VH and VL interface mutations against a DUF732 domain-containing protein

The target was a DUF732 domain-containing protein from *Mycolicibacterium holsaticum*; the stretch modelled may be one domain of it. The binder was an antibody Fv, a VH paired with a VL. Residues are numbered sequentially along each chain as shown.

Target: MAVLALAAAPLAGADADDDFLDALADGGLSFPPAAVDNVIGGGHSVCQGWSAGDSYSDRVTDVAANIGGSQSLARIFVDAATNTLCPEYQSELP
Starting binder: VH: QVQLQESGPELVKPGASVKISCKASGYTFTLSAFSWVKQSNGKSLEWIGIIDALFGNVNYNQKFKGKATLTVDQASSTAYMQLNSLTSEDSAVYYCVRFGYIPPQYAYWGQGTTLTVSS VL: DIVLTQSPSSIYASLGERVTLTCKASQDIRKRLNWFQQKPGKSPKTLIYRASNLADGVPSRFSGGGSGQDYSLTISSLEFEDIGIYYCLQHRSVPLTFGGGTRLEIK

Predicted structure:
Amino acid sequence: MAVLALAAAPLAGADADDDFLDALADGGLSFPPAAVDNVIGGGHSVCQGWSAGDSYSDRVTDVAANIGGSQSLARIFVDAATNTLCPEYQSELP
Amino acid sequence: QVQLQESGPELVKPGASVKISCKASGYTFTLSAFSWVKQSNGKSLEWIGIIDALFGNVNYNQKFKGKATLTVDQASSTAYMQLNSLTSEDSAVYYCVRFGYIPPQYAYWGQGTTLTVSS
Amino acid sequence: DIVLTQSPSSIYASLGERVTLTCKASQDIRKRLNWFQQKPGKSPKTLIYRASNLADGVPSRFSGGGSGQDYSLTISSLEFEDIGIYYCLQHRSVPLTFGGGTRLEIK
Repeated sequence: MAVLALAAAPLAGADADDDFLDALADGGLSFPPAAVDNVIGGGHSVCQGWSAGDSYSDRVTDVAANIGGSQSLARIFVDAATNTLCPEYQSELP
Repeated sequence: QVQLQESGPELVKPGASVKISCKASGYTFTLSAFSWVKQSNGKSLEWIGIIDALFGNVNYNQKFKGKATLTVDQASSTAYMQLNSLTSEDSAVYYCVRFGYIPPQYAYWGQGTTLTVSS
Repeated sequence: DIVLTQSPSSIYASLGERVTLTCKASQDIRKRLNWFQQKPGKSPKTLIYRASNLADGVPSRFSGGGSGQDYSLTISSLEFEDIGIYYCLQHRSVPLTFGGGTRLEIK
């Protein structure tokens, strides 16, 4: 996933990013400091996809392609990002 | 089952370089990060750095920047640490430590590589 | 750098006793704390990850807890095989740092 520095919506604060990483770890996805910036960028990209009107299925497919193909891990990622970084989109989750 | 096999003990002269290997198995290599840890006097643990196999990022402890170079080779499922310009201060046991991105995600430790630097 | 202070430095305890080790961080590490056991002559082994999660194959008498700056490892009933040195590690920020260790011995 690429970090989108030009997003119009405000980025979540440091606490929200940590909450995202905690939610990932609770779901079975842990990332070391070396990967954290990429992972956080991916989470914000999920949120930008919601504001652009992307479907849940589209977000999951995109994330799965970036983390080794697992649909179940991608759902954990999308759900964690949505619940922590952009909770206004929680109703879009199945 | 995650397994890490480090290269064997090294006896080297001051000024030389050494490349320690850590062959990983039982886990998807790219969903891993490999950390290296120095243990001196059988007790003192120092973190050297970490390389992420998924994104290719490396973080070094500033103390070891220029001393250590971390690389990975996905084709052989092996992490490497090169130590340069060796001195007797570099004599220690060196561990590779694998962190997984998915279960089992917690750290697995290699058996250790003893490095002795003497003239 | 985040400093981890482990206490006590040594514990001498009897079989079956409850033992508690502590690890205090110099700043909030948001449960990014691992506990390792190193038995004599062996490499370290993970016991607890992310403050409270038990690693596979680790006996249930081990438990971890804490948050913020204050963390603990508890052995509910000490066994002979628990002899060794226990280390904490924080992975909240670079550089990753270890505590100085707690040596556990059975009298």

Everything below is computed: the structures are models, and each outcome is a predicted shift in binding that nobody has measured.

The site had three parts. One helix carried a row of acids, Asp15, Asp18, Asp19, Asp22 and Asp26. A loop ran from Gly28 to Pro33, and the helix after it offered Ala34, Ala35, Asn38 and Val39. Asn66, Ile67 and Leu73 lay at the edge. In the starting model, VL arginines 30, 32, 50 and 92 formed salt bridges with the acids, while VL Val94 and Leu96 rested on Pro33. VH covered the loop and the second helix, with Phe55 against Ala35, Asn38 and Val39, and Tyr101 against Phe31 and Pro32.

Each candidate was built on the best design so far and compared with it.

1. The first candidate carried VH Phe55→Pro in CDR-H2. The phenylalanine had lain against target Ala35, Asn38 and Val39. The Phe55→Pro variant of the binder was predicted to lose a great deal of affinity, so the starting design stood. The model could not place this variant reliably, so its new contacts cannot be read. A likely reason is that proline is smaller and has no aromatic ring to cover that patch.

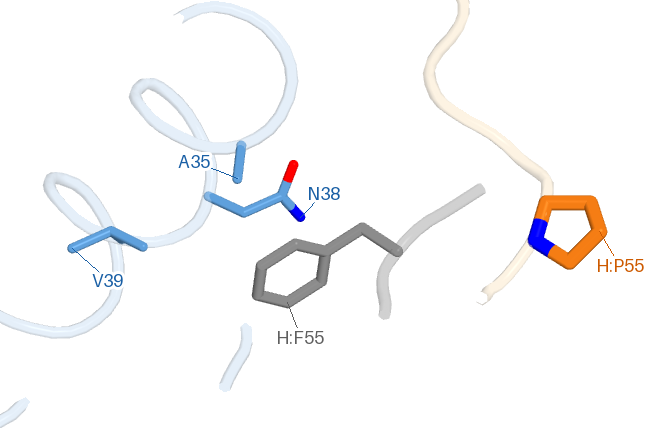
VH Phe55→Pro laid onto the earlier pose, near target Ala35, Asn38 and Val39; the old side chain is gray, the new one orange and the target blue. These views use one predicted model apiece and draw its polar contacts as dashes; only those that persist from model to model count as bonds in the text.

2. The next mutation was VH Leu31→Ile in CDR-H1, at the edge of the site, where the leucine made only slight contact with target Ile67. Against the best design so far, Leu31→Ile was predicted to leave a poorer binder, and it was dropped. Again the model gave no dependable pose. The two side chains are alike in size and greasiness, and the contacts do not explain the drop.

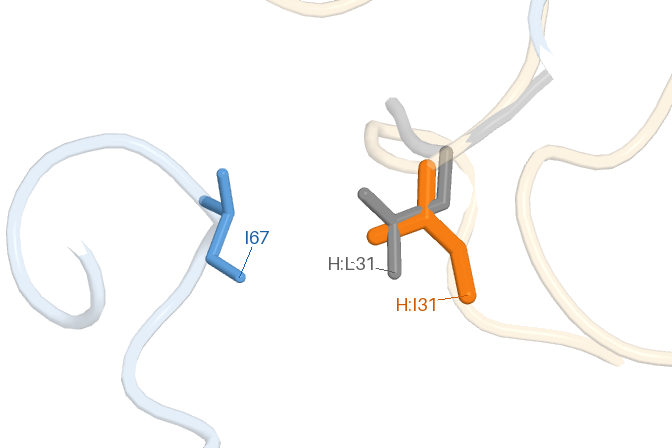
VH Leu31→Ile beside target Ile67.

3. In CDR-L3, VL Leu96→Glu replaced a greasy side chain that rested on target Pro33. According to the structural model, Leu96→Glu increased binding to the target, and the mutation was carried forward. The glutamate still lay against Pro33. Elsewhere, VH Gln105 now touched Gly28 and VL Arg32 touched Leu21. These small additions may have helped, but they do not show why a negative charge suited a site rich in acids.

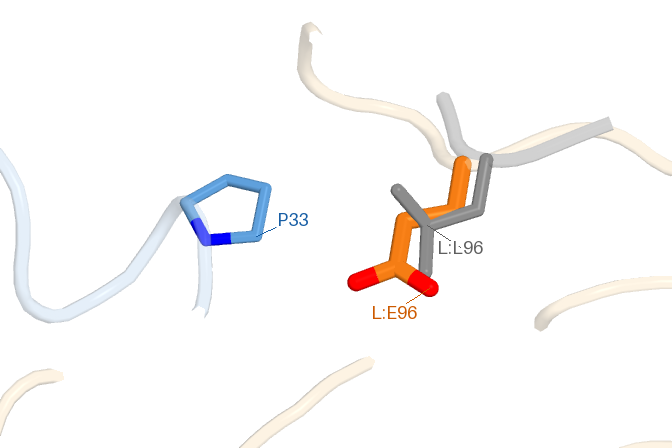
VL Leu96→Glu beside target Pro33.

4. VH Ile102→Trp changed a CDR-H3 residue that packed against target Leu73. It was expected to weaken binding, and the best design so far was kept. The tryptophan still reached Leu73, but its surroundings shifted: VH Gln105 exchanged a hydrogen bond to the backbone of Gly28 for ones to the backbones of Ala25 and Leu29, and VH Asp52 came away from Ala35. The larger side chain was probably too bulky for this spot.

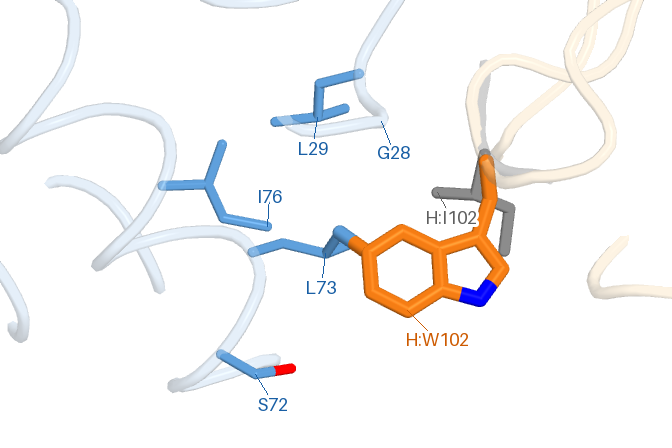
VH Ile102→Trp near target Gly28, Leu29, Ser72, Leu73 and Ile76.

5. Two CDR-H2 mutations came together, VH Asp52→Trp and VH Phe55→His. Asp52 had touched target Ala35, and Phe55 had covered Ala35, Asn38 and Val39. The double variant of the binder was predicted to lose much of its affinity and was set aside. No trustworthy pose was obtained, so the contacts give no reason, and the pair cannot show how much each mutation contributed.

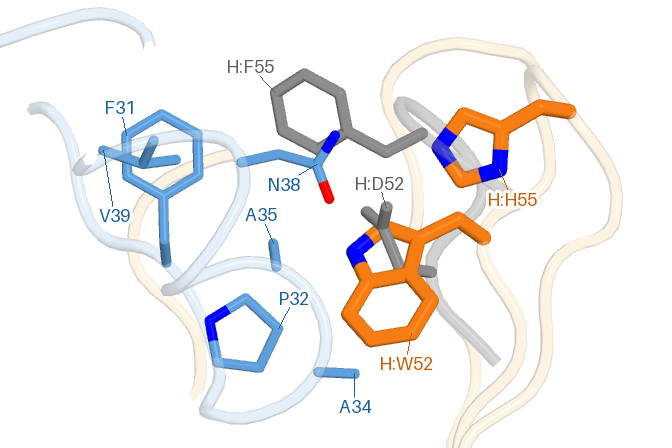
VH Asp52→Trp and Phe55→His laid onto the earlier pose, near target Phe31, Pro32, Ala34, Ala35, Asn38 and Val39.

6. This candidate paired VH Ala53→Val in CDR-H2 with VH Ile102→Val in CDR-H3. Ala53 had no lasting contact with the target, while Ile102 packed against Leu73. Against the best design so far, the pair was predicted to leave a much better binder, and both mutations were carried forward. Val102 stayed on Leu73 and Val53 still touched nothing, while VH Ala33 lost Pro32 and VH Asp52 lost Ala35. The contacts therefore do not explain the gain, and neither mutation can be credited alone.

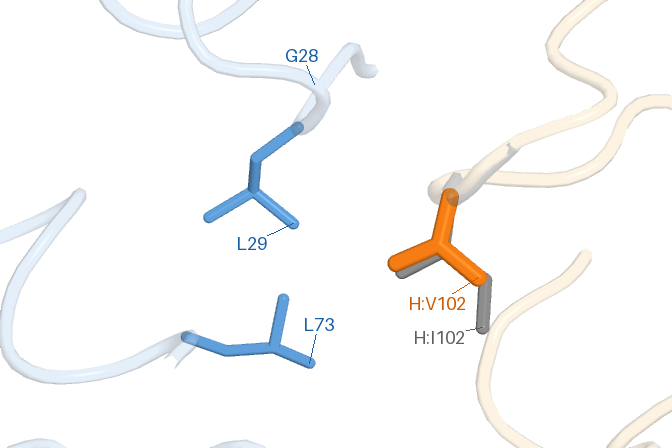
VH Ile102→Val near target Gly28, Leu29 and Leu73.

7. VH Val102→Gln returned to the same CDR-H3 position, where the valine lay against target Leu73. According to the structural model, Val102→Gln strongly decreased binding to the target, and valine was retained. The glutamine still touched Leu73, so contact alone was not enough. A polar side chain probably suits a greasy leucine less well.

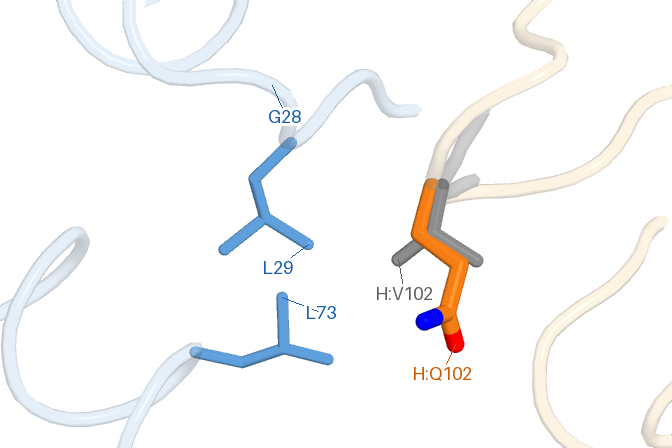
VH Val102→Gln near target Gly28, Leu29 and Leu73.

8. VH Ile50→Pro altered a CDR-H2 residue that packed on target Pro32. It was expected to weaken binding severely, and isoleucine stayed. The proline only grazed Ala34. VH Phe99 also lost Ser30, Phe31 and Pro32, although VH Ala33 gained Pro32 and VH Phe55 gained Phe31. The smaller side chain probably left the loop less well covered.

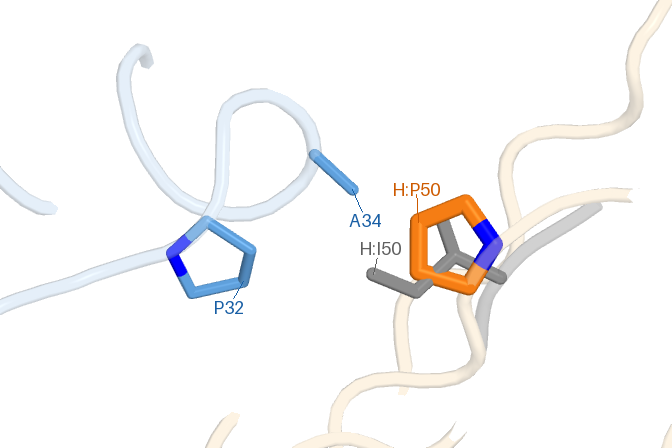
VH Ile50→Pro near target Pro32 and Ala34.

9. VH Phe55→Thr tested a small polar residue in place of the phenylalanine on target Ala35, Asn38 and Val39. The Phe55→Thr variant of the binder was predicted to lose a large share of its affinity, and it was rejected. Threonine made only faint contact with Asn38. VH Asn57 lost its hydrogen bonds to Asn38 and to the backbone of Ala34, and VH Gln105 lost one to the backbone of Gly28; VH Ile50 gained Ala34. Threonine was probably too small to replace the ring's greasy surface.

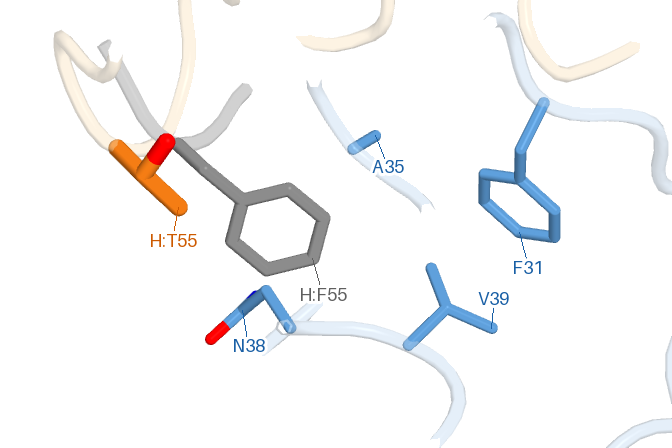
VH Phe55→Thr near target Phe31, Ala35, Asn38 and Val39.

10. VH Leu31→Val in CDR-H1 was combined with VH Leu54→Glu in CDR-H2. Leu31 had lightly touched target Ile67 and Leu73, and Leu54 had brushed Phe31, Asn66 and Ile67. Against the best design so far, the pair was predicted to leave a far poorer binder, and neither mutation was kept. Both new residues lacked steady contact. VH Asn57 lost its hydrogen bond to Asn38, and VH Gln105 lost those to Ser30 and to the backbone of Gly28. A charge beside greasy residues may have hurt, but the two effects were not separated.

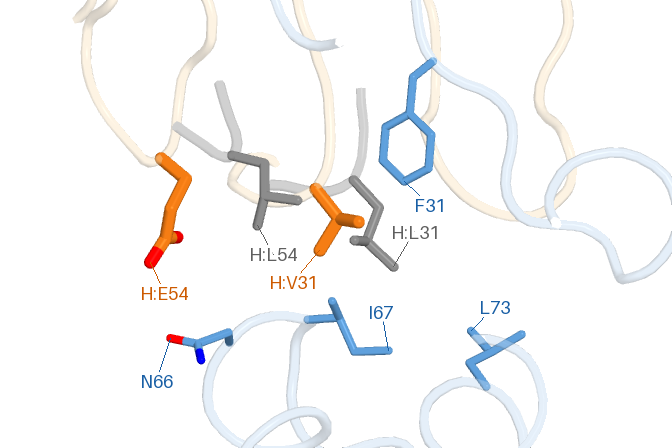
VH Leu54→Glu and Leu31→Val near target Phe31, Asn66, Ile67 and Leu73.

11. VH Tyr101→Arg replaced a CDR-H3 tyrosine that packed on target Phe31 and Pro32 and shared a backbone-to-backbone hydrogen bond with Ser30. According to the structural model, Tyr101→Arg sharply decreased binding to the target, so tyrosine remained. Arginine kept only Phe31. VH Gln105 lost Gly28 and VL Arg32 lost Leu21, despite new contacts from VH Ala33, Asn57 and Asn59 to Pro32 and Ala34. Losing the aromatic ring is the likely reason.

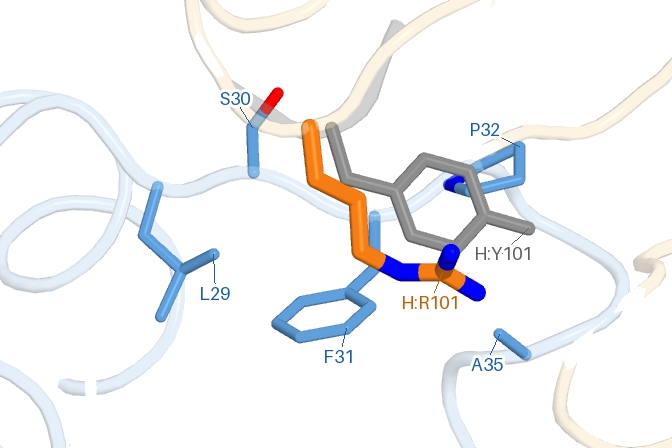
VH Tyr101→Arg near target Leu29, Ser30, Phe31, Pro32 and Ala35.

12. VH Tyr101→Ser tried a much smaller residue at that position, where the tyrosine had the same contacts with target Ser30, Phe31 and Pro32. It was expected to weaken binding greatly, and it was not adopted. Serine kept the backbone-to-backbone hydrogen bond with Ser30 and added one from its side chain to the Ser30 backbone, but its packing on Phe31 and Pro32 was gone. The extra hydrogen bond probably could not make up for the missing ring.

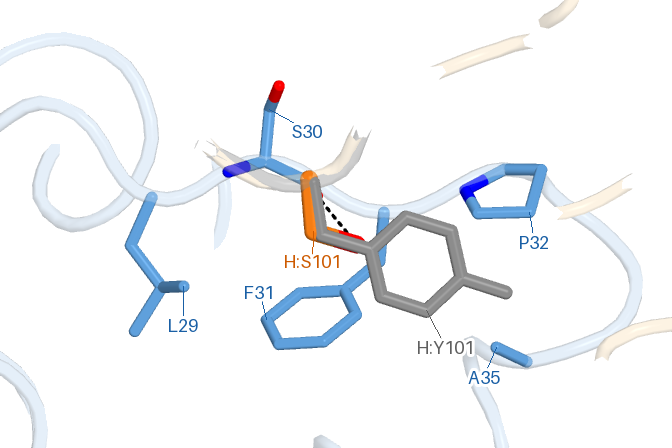
VH Tyr101→Ser near target Leu29, Ser30, Phe31, Pro32 and Ala35.

13. VH Leu31→Arg and VL Glu96→Gln were made together. Leu31 had lightly touched target Ile67 and Leu73, and Glu96 lay on Pro33. The double variant of the binder was predicted to lose affinity heavily, and both mutations were discarded. Arg31 gained a hydrogen bond to the backbone of Gly68, while Gln96 hardly met Pro33. VL Arg30 gained a salt bridge with Asp18, but VL Arg32 lost its hydrogen bond to the Asp18 backbone and its contact with Leu21, and VH Ile50 lost Pro32. The share of each mutation is unknown.

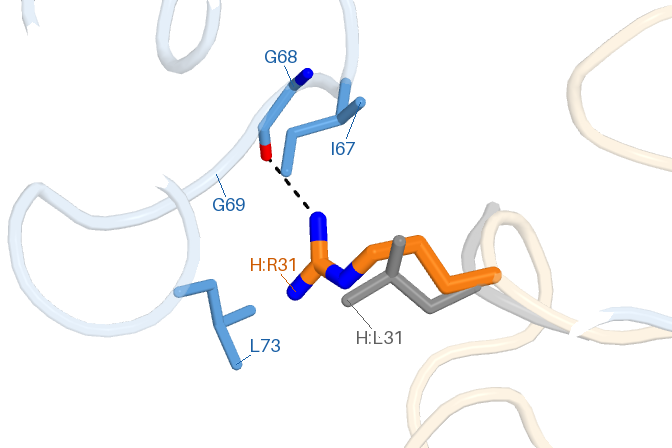
VH Leu31→Arg near target Ile67, Gly68, Gly69 and Leu73.

14. VH Phe99→Asp removed a CDR-H3 aromatic ring that packed on target Ser30, Phe31 and Pro32. Against the best design so far, Phe99→Asp was predicted to leave a better binder, and it was carried forward. Aspartate kept only Pro32. VL Arg30 gained a salt bridge with Asp18, VH Leu31 settled on Ile67 and VL Val94 reached Ala34. In exchange, VH Asn57 lost Asn38, Val102 lost Leu73 and Pro103 lost Gly28. The added salt bridge may have helped, but the mixed contacts do not settle the matter.

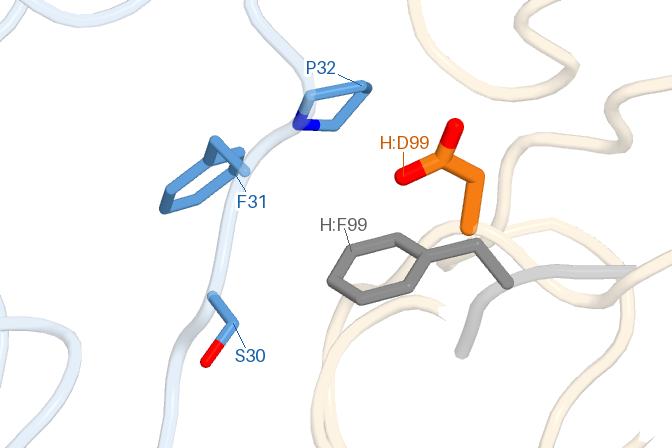
VH Phe99→Asp near target Ser30, Phe31 and Pro32.

15. VH Phe55→Gln put a longer polar side chain where the phenylalanine covered target Ala35, Asn38 and Val39. According to the structural model, Phe55→Gln decreased binding to the target, and phenylalanine was kept. Glutamine held no steady contact. VH Asp99 lost Pro32, and VH Leu31 moved from Ile67 to Leu73. A polar chain was probably a poor substitute for a greasy ring here.

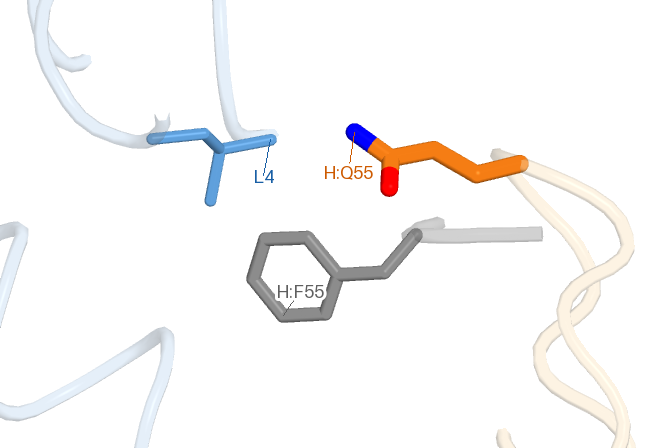
VH Phe55→Gln, with the old binder laid onto the new pose and target Leu4 drawn.

16. VL Glu96→Pro replaced the glutamate resting on target Pro33. It was expected to weaken binding badly, and glutamate stayed. Proline barely met Pro33, VL Arg32 lost its salt bridge with Asp18, and VH Leu31 lost Ile67. VH Pro103 and Gln105 gained contacts along the loop from Gly28 to Phe31. The lost salt bridge offers a plausible reason.

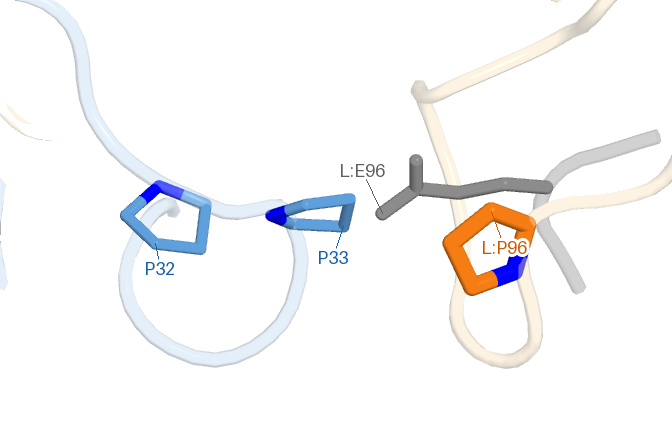
VL Glu96→Pro near target Pro32 and Pro33.

The overall best design was therefore the one reached with Phe99→Asp. It carried VH Ala53→Val, Phe99→Asp and Ile102→Val with VL Leu96→Glu, and was predicted to bind far better than the starting design.

Final binder: VH: QVQLQESGPELVKPGASVKISCKASGYTFTLSAFSWVKQSNGKSLEWIGIIDVLFGNVNYNQKFKGKATLTVDQASSTAYMQLNSLTSEDSAVYYCVRDGYVPPQYAYWGQGTTLTVSS VL: DIVLTQSPSSIYASLGERVTLTCKASQDIRKRLNWFQQKPGKSPKTLIYRASNLADGVPSRFSGGGSGQDYSLTISSLEFEDIGIYYCLQHRSVPETFGGGTRLEIK

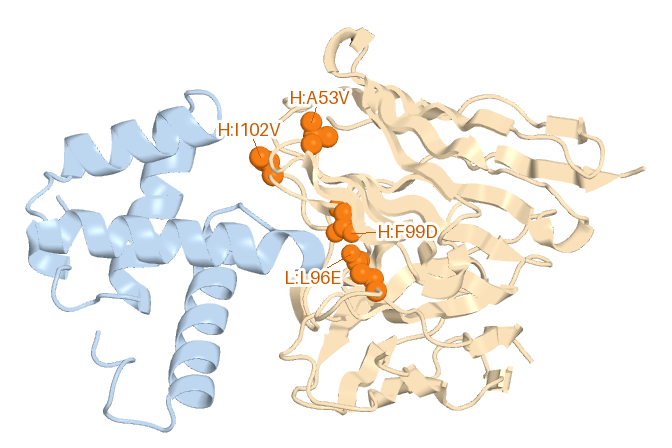
The whole final complex, with the target pale blue, the binder pale orange and the side chains that differ from the start shown as orange spheres.

What this target wants from a binder

The predictions favored an aromatic side chain at two VH positions. Phe55 covered target Ala35, Asn38 and Val39, and proline, threonine and glutamine each did worse there; histidine also failed, though only alongside Asp52→Trp. Tyr101 covered Phe31 and Pro32, and neither arginine nor serine could replace it. Ile50 favored a greasy side chain over proline.

At VH 102, a mid-sized greasy residue looked best: tryptophan and glutamine both lost ground, while valine came in with Ala53→Val and shares its credit. VH Leu31 was best left alone, although only isoleucine was tested there by itself.

Charge was less predictable. Glutamate at VL 96 and aspartate at VH 99 were each favored, for reasons the contacts leave open. At VL 96, proline was clearly disfavored, while glutamine was tried only with Leu31→Arg. Arginines at VL 30, 32, 50 and 92 faced the acidic helix and suit it by charge, but none was mutated, so their importance is inferred from the model. The predictions favor keeping them, keeping the two aromatic rings, and avoiding small or polar replacements where VH meets the greasy parts of the loop and second helix.